# Mutating a minibinder against a DUF6318 domain-containing protein

The target is a DUF6318 domain-containing protein from Promicromonosporaceae.

Target sequence: MLAAVAMMVAAGCTSDAGTPLAGPHSSAPASASAPEPSPTPSRVVVKPTRPDAMDDDGPAGAEAAAVYFLALDPYMQATGDTAEFEAMSHDVCTFCSARIDQAKMIMEMGDVFTGGEIVVDILHTYRQDVPTGIWPIDIEVREERSTIMTPDGVLAFENDAGTNLARVEVARREGRWVVINVANAPGQ

Starting binder: MKTIEAKAKEVREYFNGFQGDTYLSLKLIETGEFLQIKFTPNQKFTYEVTELEDGKIVKITYEDLEEE

In silico complex, binder last:
Amino acid sequence: MLAAVAMMVAAGCTSDAGTPLAGPHSSAPASASAPEPSPTPSRVVVKPTRPDAMDDDGPAGAEAAAVYFLALDPYMQATGDTAEFEAMSHDVCTFCSARIDQAKMIMEMGDVFTGGEIVVDILHTYRQDVPTGIWPIDIEVREERSTIMTPDGVLAFENDAGTNLARVEVARREGRWVVINVANAPGQ
Amino acid sequence: MKTIEAKAKEVREYFNGFQGDTYLSLKLIETGEFLQIKFTPNQKFTYEVTELEDGKIVKITYEDLEEE
């Protein structure tokens, strides 16, 4: 009966180096994970919480969905986490696809999006269009300044703070709220 | 139809969601800073990039769409 004390040498092939390891210890201390990324000193980027009001299938739910969806945008731009925003985006929504595409490009280029927090005020929720299920909602959006910085720290893009009037169209599809359109509504 | 040509190190495209503006952001060779060119929703544009040894040529073609 041979009691084998298992050596922590992960790969037998590493013994070919003549020393236990070629250079640093590859099996024991060097099994340290990937180099610790410095925590990027970012503004607090908090994923918006899905509001319970979205469980309502009436106008209160529609309003909650519109506000929640728009709050996801600066989070998506800052983190590249497009999953919830994409899940709420209807295929015909060009605003939605443009914002998703920007978020993906920011991540592909290694840029850093900062700012862009919004405050949404519901101005008017129109009667649902029964055949389509669409709730048109007029809003006022106040948007903070945002910036996009390159990985080497150069300012690549800057968007000034501002206020916009917009219409958001939302509908329920298969038990979920989806955004059909977001359009600028000037001249109110 | 109008054409602008610029030499840059990098080119990026950004979209301002609520206003509907699109920006080309060009990294200038001499300064390393970005210059932004704005196109409103009433404009259509395209651009072509030609790679050079020391940068890129960005040829921008744009036109105003019919007004309301």

All structures and binding outcomes here are computed predictions, and none has been measured.

## The binder's first strand and adjoining loop

Trial 1. Binder loop residue Phe18 rests against target Leu70, Phe95, Val141, Glu143, Asn164 and Val182, with a backbone hydrogen bond to Asn184. What does p.Phe18Ser do?

Result: The variant is predicted to bind more weakly than the start, which remains the running best. The binder shifts and Ser18 hydrogen-bonds to target Glu143, probably too little here to repay the lost hydrophobic packing.

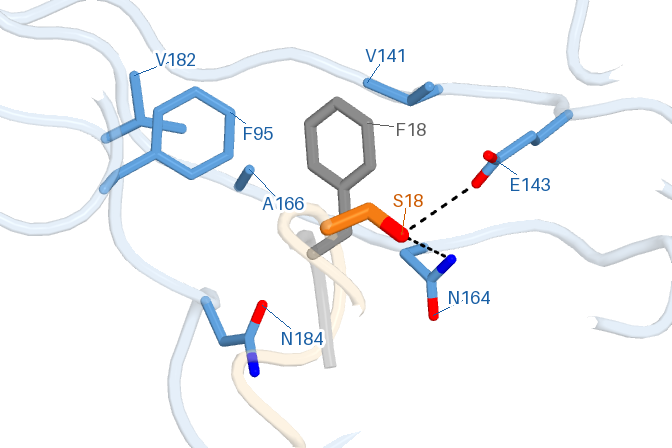
Binder p.Phe18Ser (old side chain gray, new orange) with target Phe95, Val141, Glu143 and Val182 (blue). These views use one predicted model apiece and draw its polar contacts as dashes; the text goes by what most predictions agree on, which may be fewer bonds.

Trial 2. Binder Phe15 touches target Ala98 and Arg99, while binder Lys27 forms a salt bridge with target Asp152. How does p.Phe15Leu + p.Lys27Leu fare?

Result: Predicted binding is weaker. Leu15 keeps the backbone hydrogen bonds to target Arg99 and Gln102 but loses Ala98. The salt bridge disappears, as does binder Asn16's bond to target Asn159. Either mutation could be responsible.

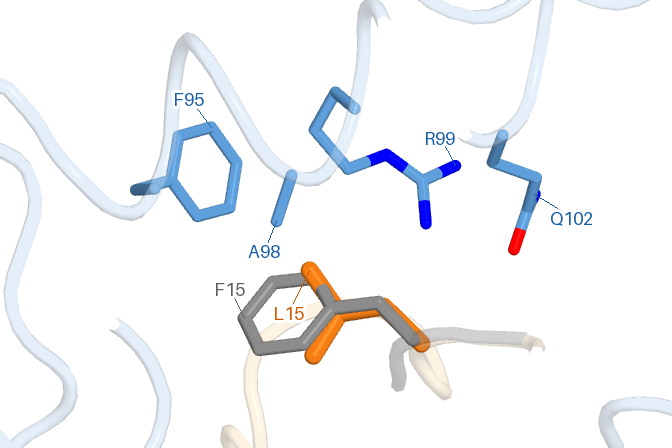
Binder p.Phe15Leu near target Ala98, Arg99 and Gln102, with the old binder overlaid on the new pose.

Trial 3. Binder loop residue Gln19 only grazes target Asn164 and Asn184. What follows from p.Gln19Lys?

Result: The variant is predicted to bind about as tightly as the running best. It sits differently, with Lys19 against target Asn164 and a backbone hydrogen bond to Asn184, but these contacts bring no evident benefit.

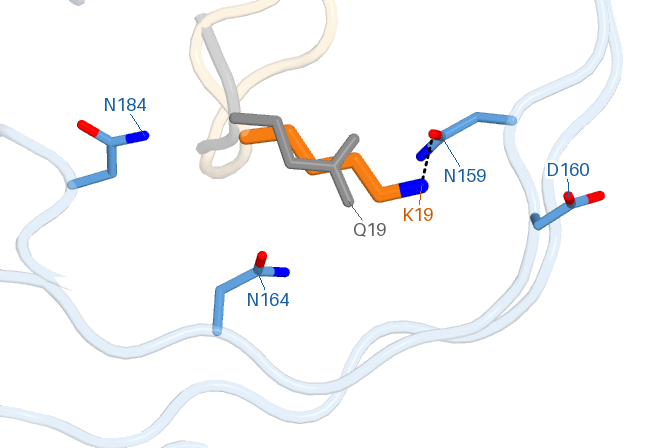
Binder p.Gln19Lys with target Asn159, Asp160, Asn164 and Asn184.

Trial 4. Binder Glu13 brushes target Met105, binder Phe18 covers the patch around target Val141, and binder Phe34 meets target Thr150, Val154 and Ala156. What about p.Glu13Tyr + p.Phe18Ser + p.Phe34Leu?

Result: This combination is predicted to bind more weakly. Removing two aromatic rings may cost packing, but the binder cannot be placed reliably, so its contacts are unknown.

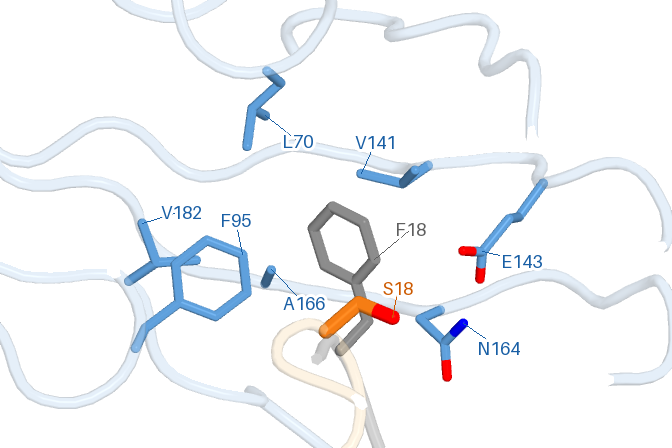
Binder p.Phe18Ser near target Phe95, Val141 and Val182, with the variant overlaid on the earlier pose.

Trial 5. Binder Tyr14 lies among target Gln102, Met105, Ile148, Ala156 and Phe157 and hydrogen-bonds to Asp111. What happens with p.Tyr14Met?

Result: Predicted binding hardly changes. Met14 keeps the packing except at target Ala156 and loses the hydrogen bond, suggesting that nonpolar bulk matters more here than the hydroxyl.

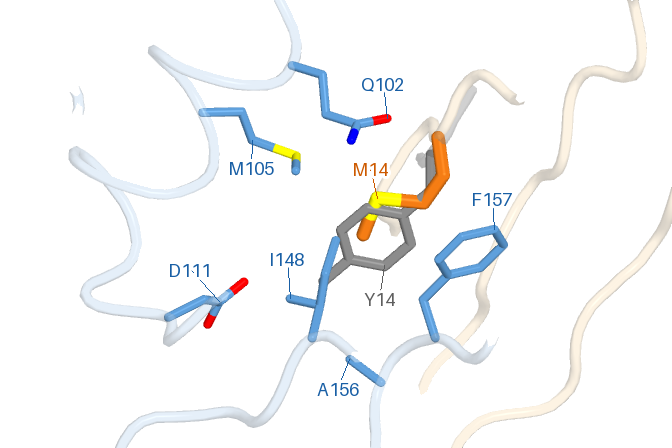
Binder p.Tyr14Met with target Met105, Asp111, Ile148 and Phe157.

Trial 6. At the start of the binder's loop, Asn16 hydrogen-bonds to target Asn159. What does p.Asn16Gly change?

Result: The variant is predicted to bind more tightly and becomes the running best. Gly16 only skims target Phe157 and Asn159, but the binder shifts and its Gln36 gains a hydrogen bond to the backbone of target Glu158. Glycine's conformational freedom may let the loop settle more comfortably.

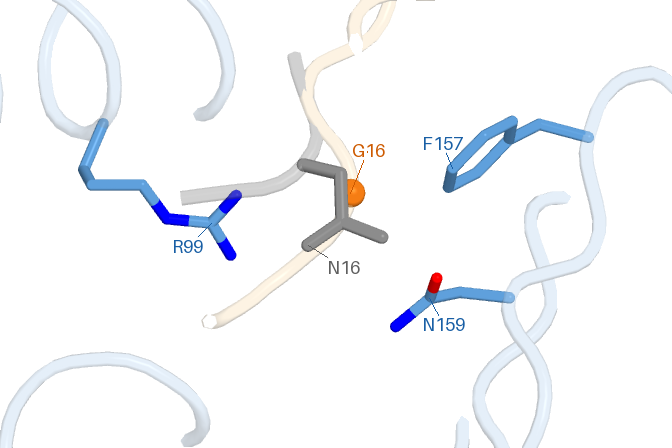
Binder p.Asn16Gly with target Arg99, Phe157 and Asn159.

## Around target Arg99, Phe157 and Asn164

Trial 7. Binder Phe15 now touches target Ala98 and Gln102, and binder Phe18 still covers the target's Val141 patch. How does p.Phe15His + p.Phe18Ser compare?

Result: Binding is predicted to stay about the same. His15 retains only the backbone bonds. Ser18 touches target Val141 and hydrogen-bonds to Glu143 and Asn164, while binder Tyr23 gains a bond to target Asn159. These polar contacts may offset the lost packing.

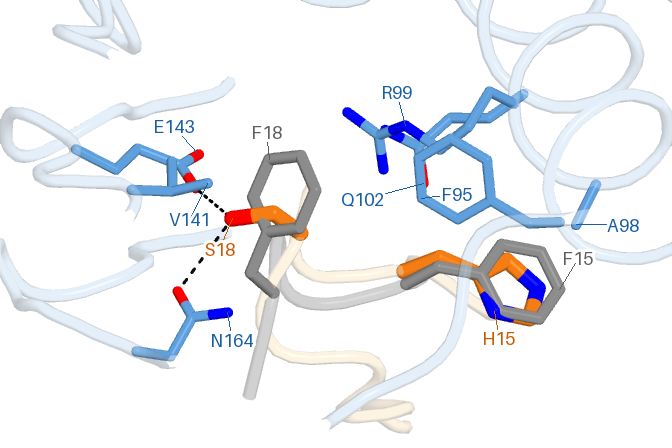
Binder p.Phe15His + p.Phe18Ser with target Arg99, Gln102, Glu143 and Asn164.

Trial 8. Binder Tyr23, on the second strand, leans on target Phe157, while binder Phe15 meets the target helix at Ala98 and Gln102. What comes of p.Phe15His + p.Tyr23Phe?

Result: The pair is predicted to bind much like the running best. Phe23 still meets target Phe157, so that contact apparently needs no hydroxyl. His15 keeps just a backbone bond to target Gln102, which binder Tyr14 no longer touches.

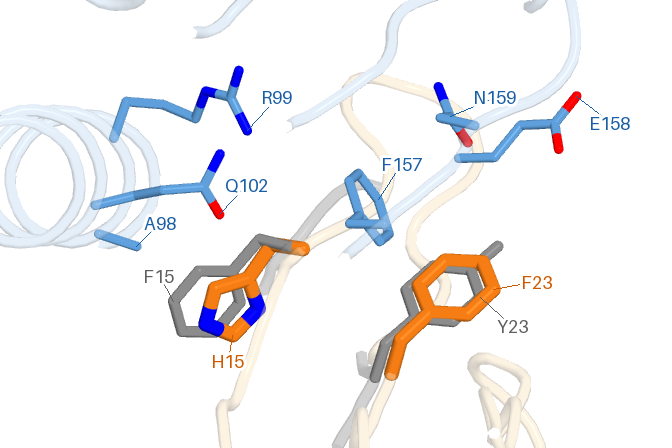
Binder p.Phe15His + p.Tyr23Phe with target Ala98, Gln102 and Phe157.

Trial 9. With binder Phe18 on the target's Val141 patch and binder Tyr23 against target Phe157, what does p.Phe18Ser + p.Tyr23Phe do?

Result: Tighter binding is predicted, and both mutations join Gly16 in the running best. Ser18 makes backbone and side-chain hydrogen bonds with target Asn164, which binder Gln19 now packs against. Phe23 stays on target Phe157. Serine hurt in trial 1, so its value probably depends on context, perhaps on Gly16; neither new mutation can be credited alone.

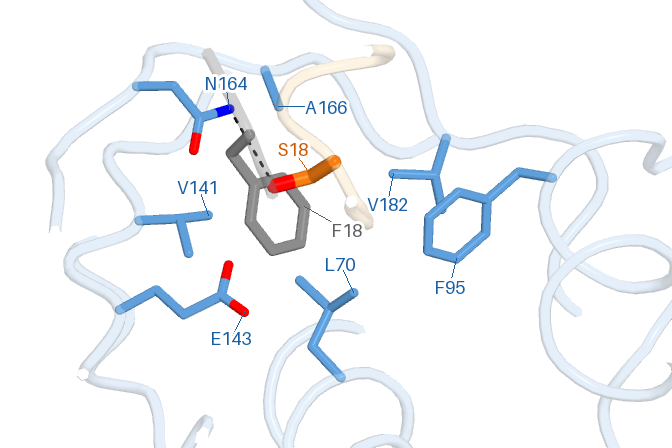
Binder p.Phe18Ser with target Phe95, Val141, Glu143 and Asn164.

Trial 10. Binder Phe15 now contacts target Phe95, Ala98 and Arg99. Binder Gln19 touches target Asn164 and has a backbone bond to Asn184. What is the effect of p.Phe15His + p.Gln19Ser?

Result: Little changes in predicted binding. Both positions keep their backbone bonds but lose packing. Binder Ser18 gives up its backbone bond to target Asn164 and gains contacts with Val141 and Glu143, possibly compensating.

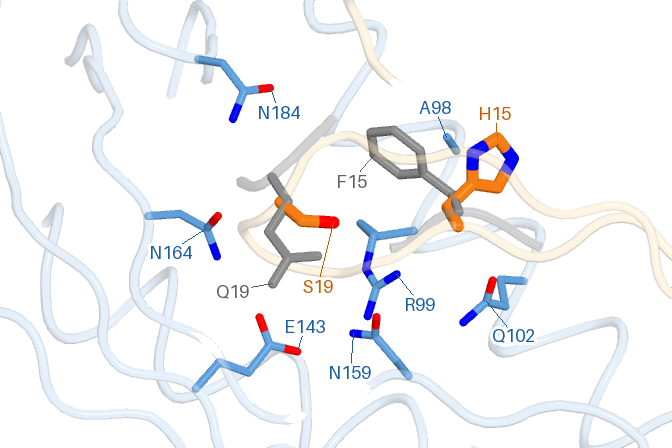
Binder p.Phe15His + p.Gln19Ser with target Arg99, Gln102, Asn164 and Asn184.

Trial 11. Binder Phe15 lies against target Phe95, Ala98 and Arg99, whereas binder Thr22 and Ile60, on the second and fifth strands, make no lasting target contact. How does p.Phe15His + p.Thr22Lys + p.Ile60Val fare?

Result: The variant is predicted to bind more tightly, and all three mutations enter the running best. In a shifted pose, His15's flat ring meets the same target residues as phenylalanine did. Lys22 and Val60 find no steady partner, so these contacts do not explain the gain.

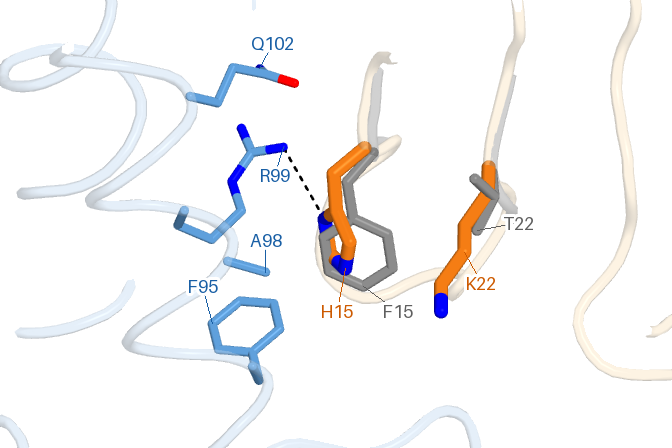
Binder p.Phe15His + p.Thr22Lys with target Phe95, Ala98, Arg99 and Gln102.

Trial 12. Binder Gln19 now hydrogen-bonds to target Asn159 and touches Asn164; binder strand residues Ile37 and Thr46 lack steady target contacts. What about p.Gln19Ser + p.Ile37Leu + p.Thr46Ser?

Result: Predicted binding is roughly level. Ser19 has a backbone bond to target Asn184 instead, while Leu37 and Ser46 remain unengaged. Binder Ser18 rearranges as in trial 10, perhaps balancing the losses again.

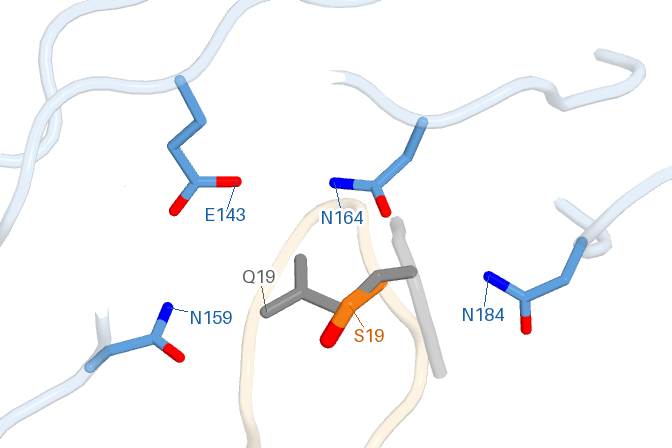
Binder p.Gln19Ser with target Glu143, Asn159, Asn164 and Asn184.

## The surface around target Ala156, and the binder's periphery

Trial 13. Binder Tyr14 and Phe34 both pack against target Ala156 and its neighbours, and binder Ser25, on the second strand, hydrogen-bonds to that alanine's backbone. What happens with p.Tyr14Ile + p.Ser25Leu + p.Phe34Glu?

Result: The variant is predicted to bind far more weakly, and its placement is too uncertain to read contacts. Leucine lacks serine's hydroxyl, glutamate brings charge to a largely nonpolar surface, and isoleucine reaches less far than tyrosine. Any of these could contribute.

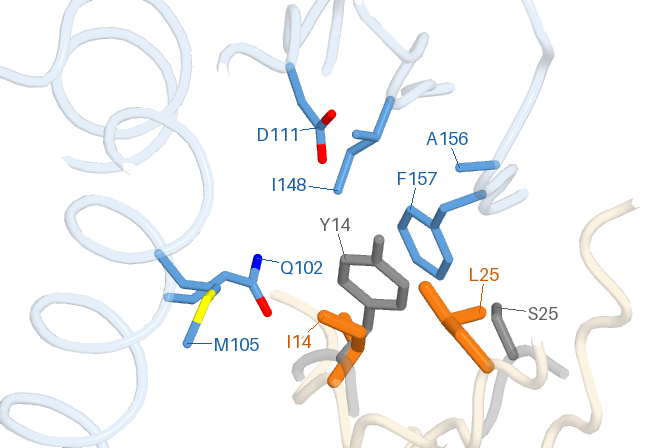
Binder p.Tyr14Ile + p.Ser25Leu with target Met105, Ile148, Ala156 and Phe157.

Trial 14. Neither Thr46 on the binder's fourth strand nor its terminal Glu68 consistently touches the target. What does p.Thr46Ser + p.Glu68Gln do?

Result: The prediction is for essentially unchanged binding. The pose shifts, but neither new residue engages the target, which probably explains the tolerance.

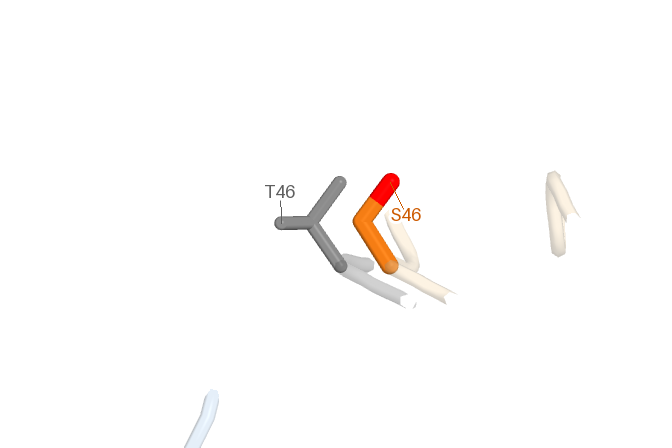
Binder p.Thr46Ser, with no target residue close enough to draw.

Trial 15. On the binder's third strand, Phe34 covers target Thr150, Val154 and Ala156. What follows from p.Phe34Trp?

Result: This single mutant is predicted to bind far more weakly. Trp34 keeps target Thr150 and Ala156 but loses Val154. As the pose shifts, binder Tyr14 leaves target Ala156, although binder Gln19 gains a backbone bond to target Asn184. The larger ring probably fits poorly and disturbs nearby packing.

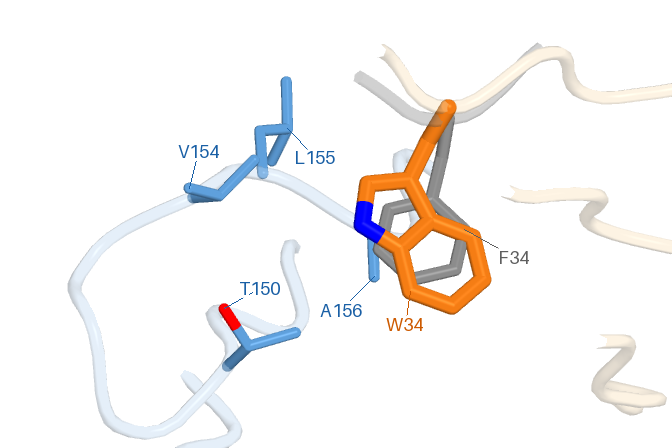
Binder p.Phe34Trp with target Thr150, Val154, Leu155 and Ala156.

## The whole interface

The overall best design comes from trial 11 and carries p.Phe15His + p.Asn16Gly + p.Phe18Ser + p.Thr22Lys + p.Tyr23Phe + p.Ile60Val. It is predicted to bind far more tightly than the start, with a confidently modelled interface.

Final binder: MKTIEAKAKEVREYHGGSQGDKFLSLKLIETGEFLQIKFTPNQKFTYEVTELEDGKIVKVTYEDLEEE

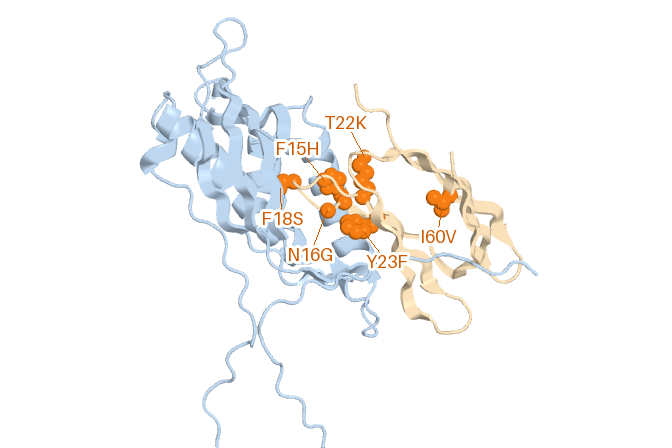
The final complex, with the target pale blue, the binder pale orange and side chains that differ from the start as orange spheres.

The predictions favor well-fitted nonpolar side chains around target Ala156 and Phe157: tyrosine or methionine at binder position 14, an aromatic ring at 23 and phenylalanine at 34. Binder Ser25 and Gln36 add hydrogen bonds to the target backbone, and binder Arg12 pairs with target Asp111, though none of these three is tested alone.

Against the target helix, binder position 15 accepts histidine or phenylalanine, with backbone bonds to target Arg99 and Gln102. In the binder's loop, the predictions favor glycine at 16 and, alongside Gly16 and Phe23, a serine at 18 that bonds to target Asn164. Binder position 19 tolerates several polar side chains.

They argue against tryptophan at binder position 34 and serine at 18 in the otherwise unchanged starting design. Less specifically, they disfavor the combinations that put leucine at both 15 and 27, or that replace Phe34 along with other interface residues.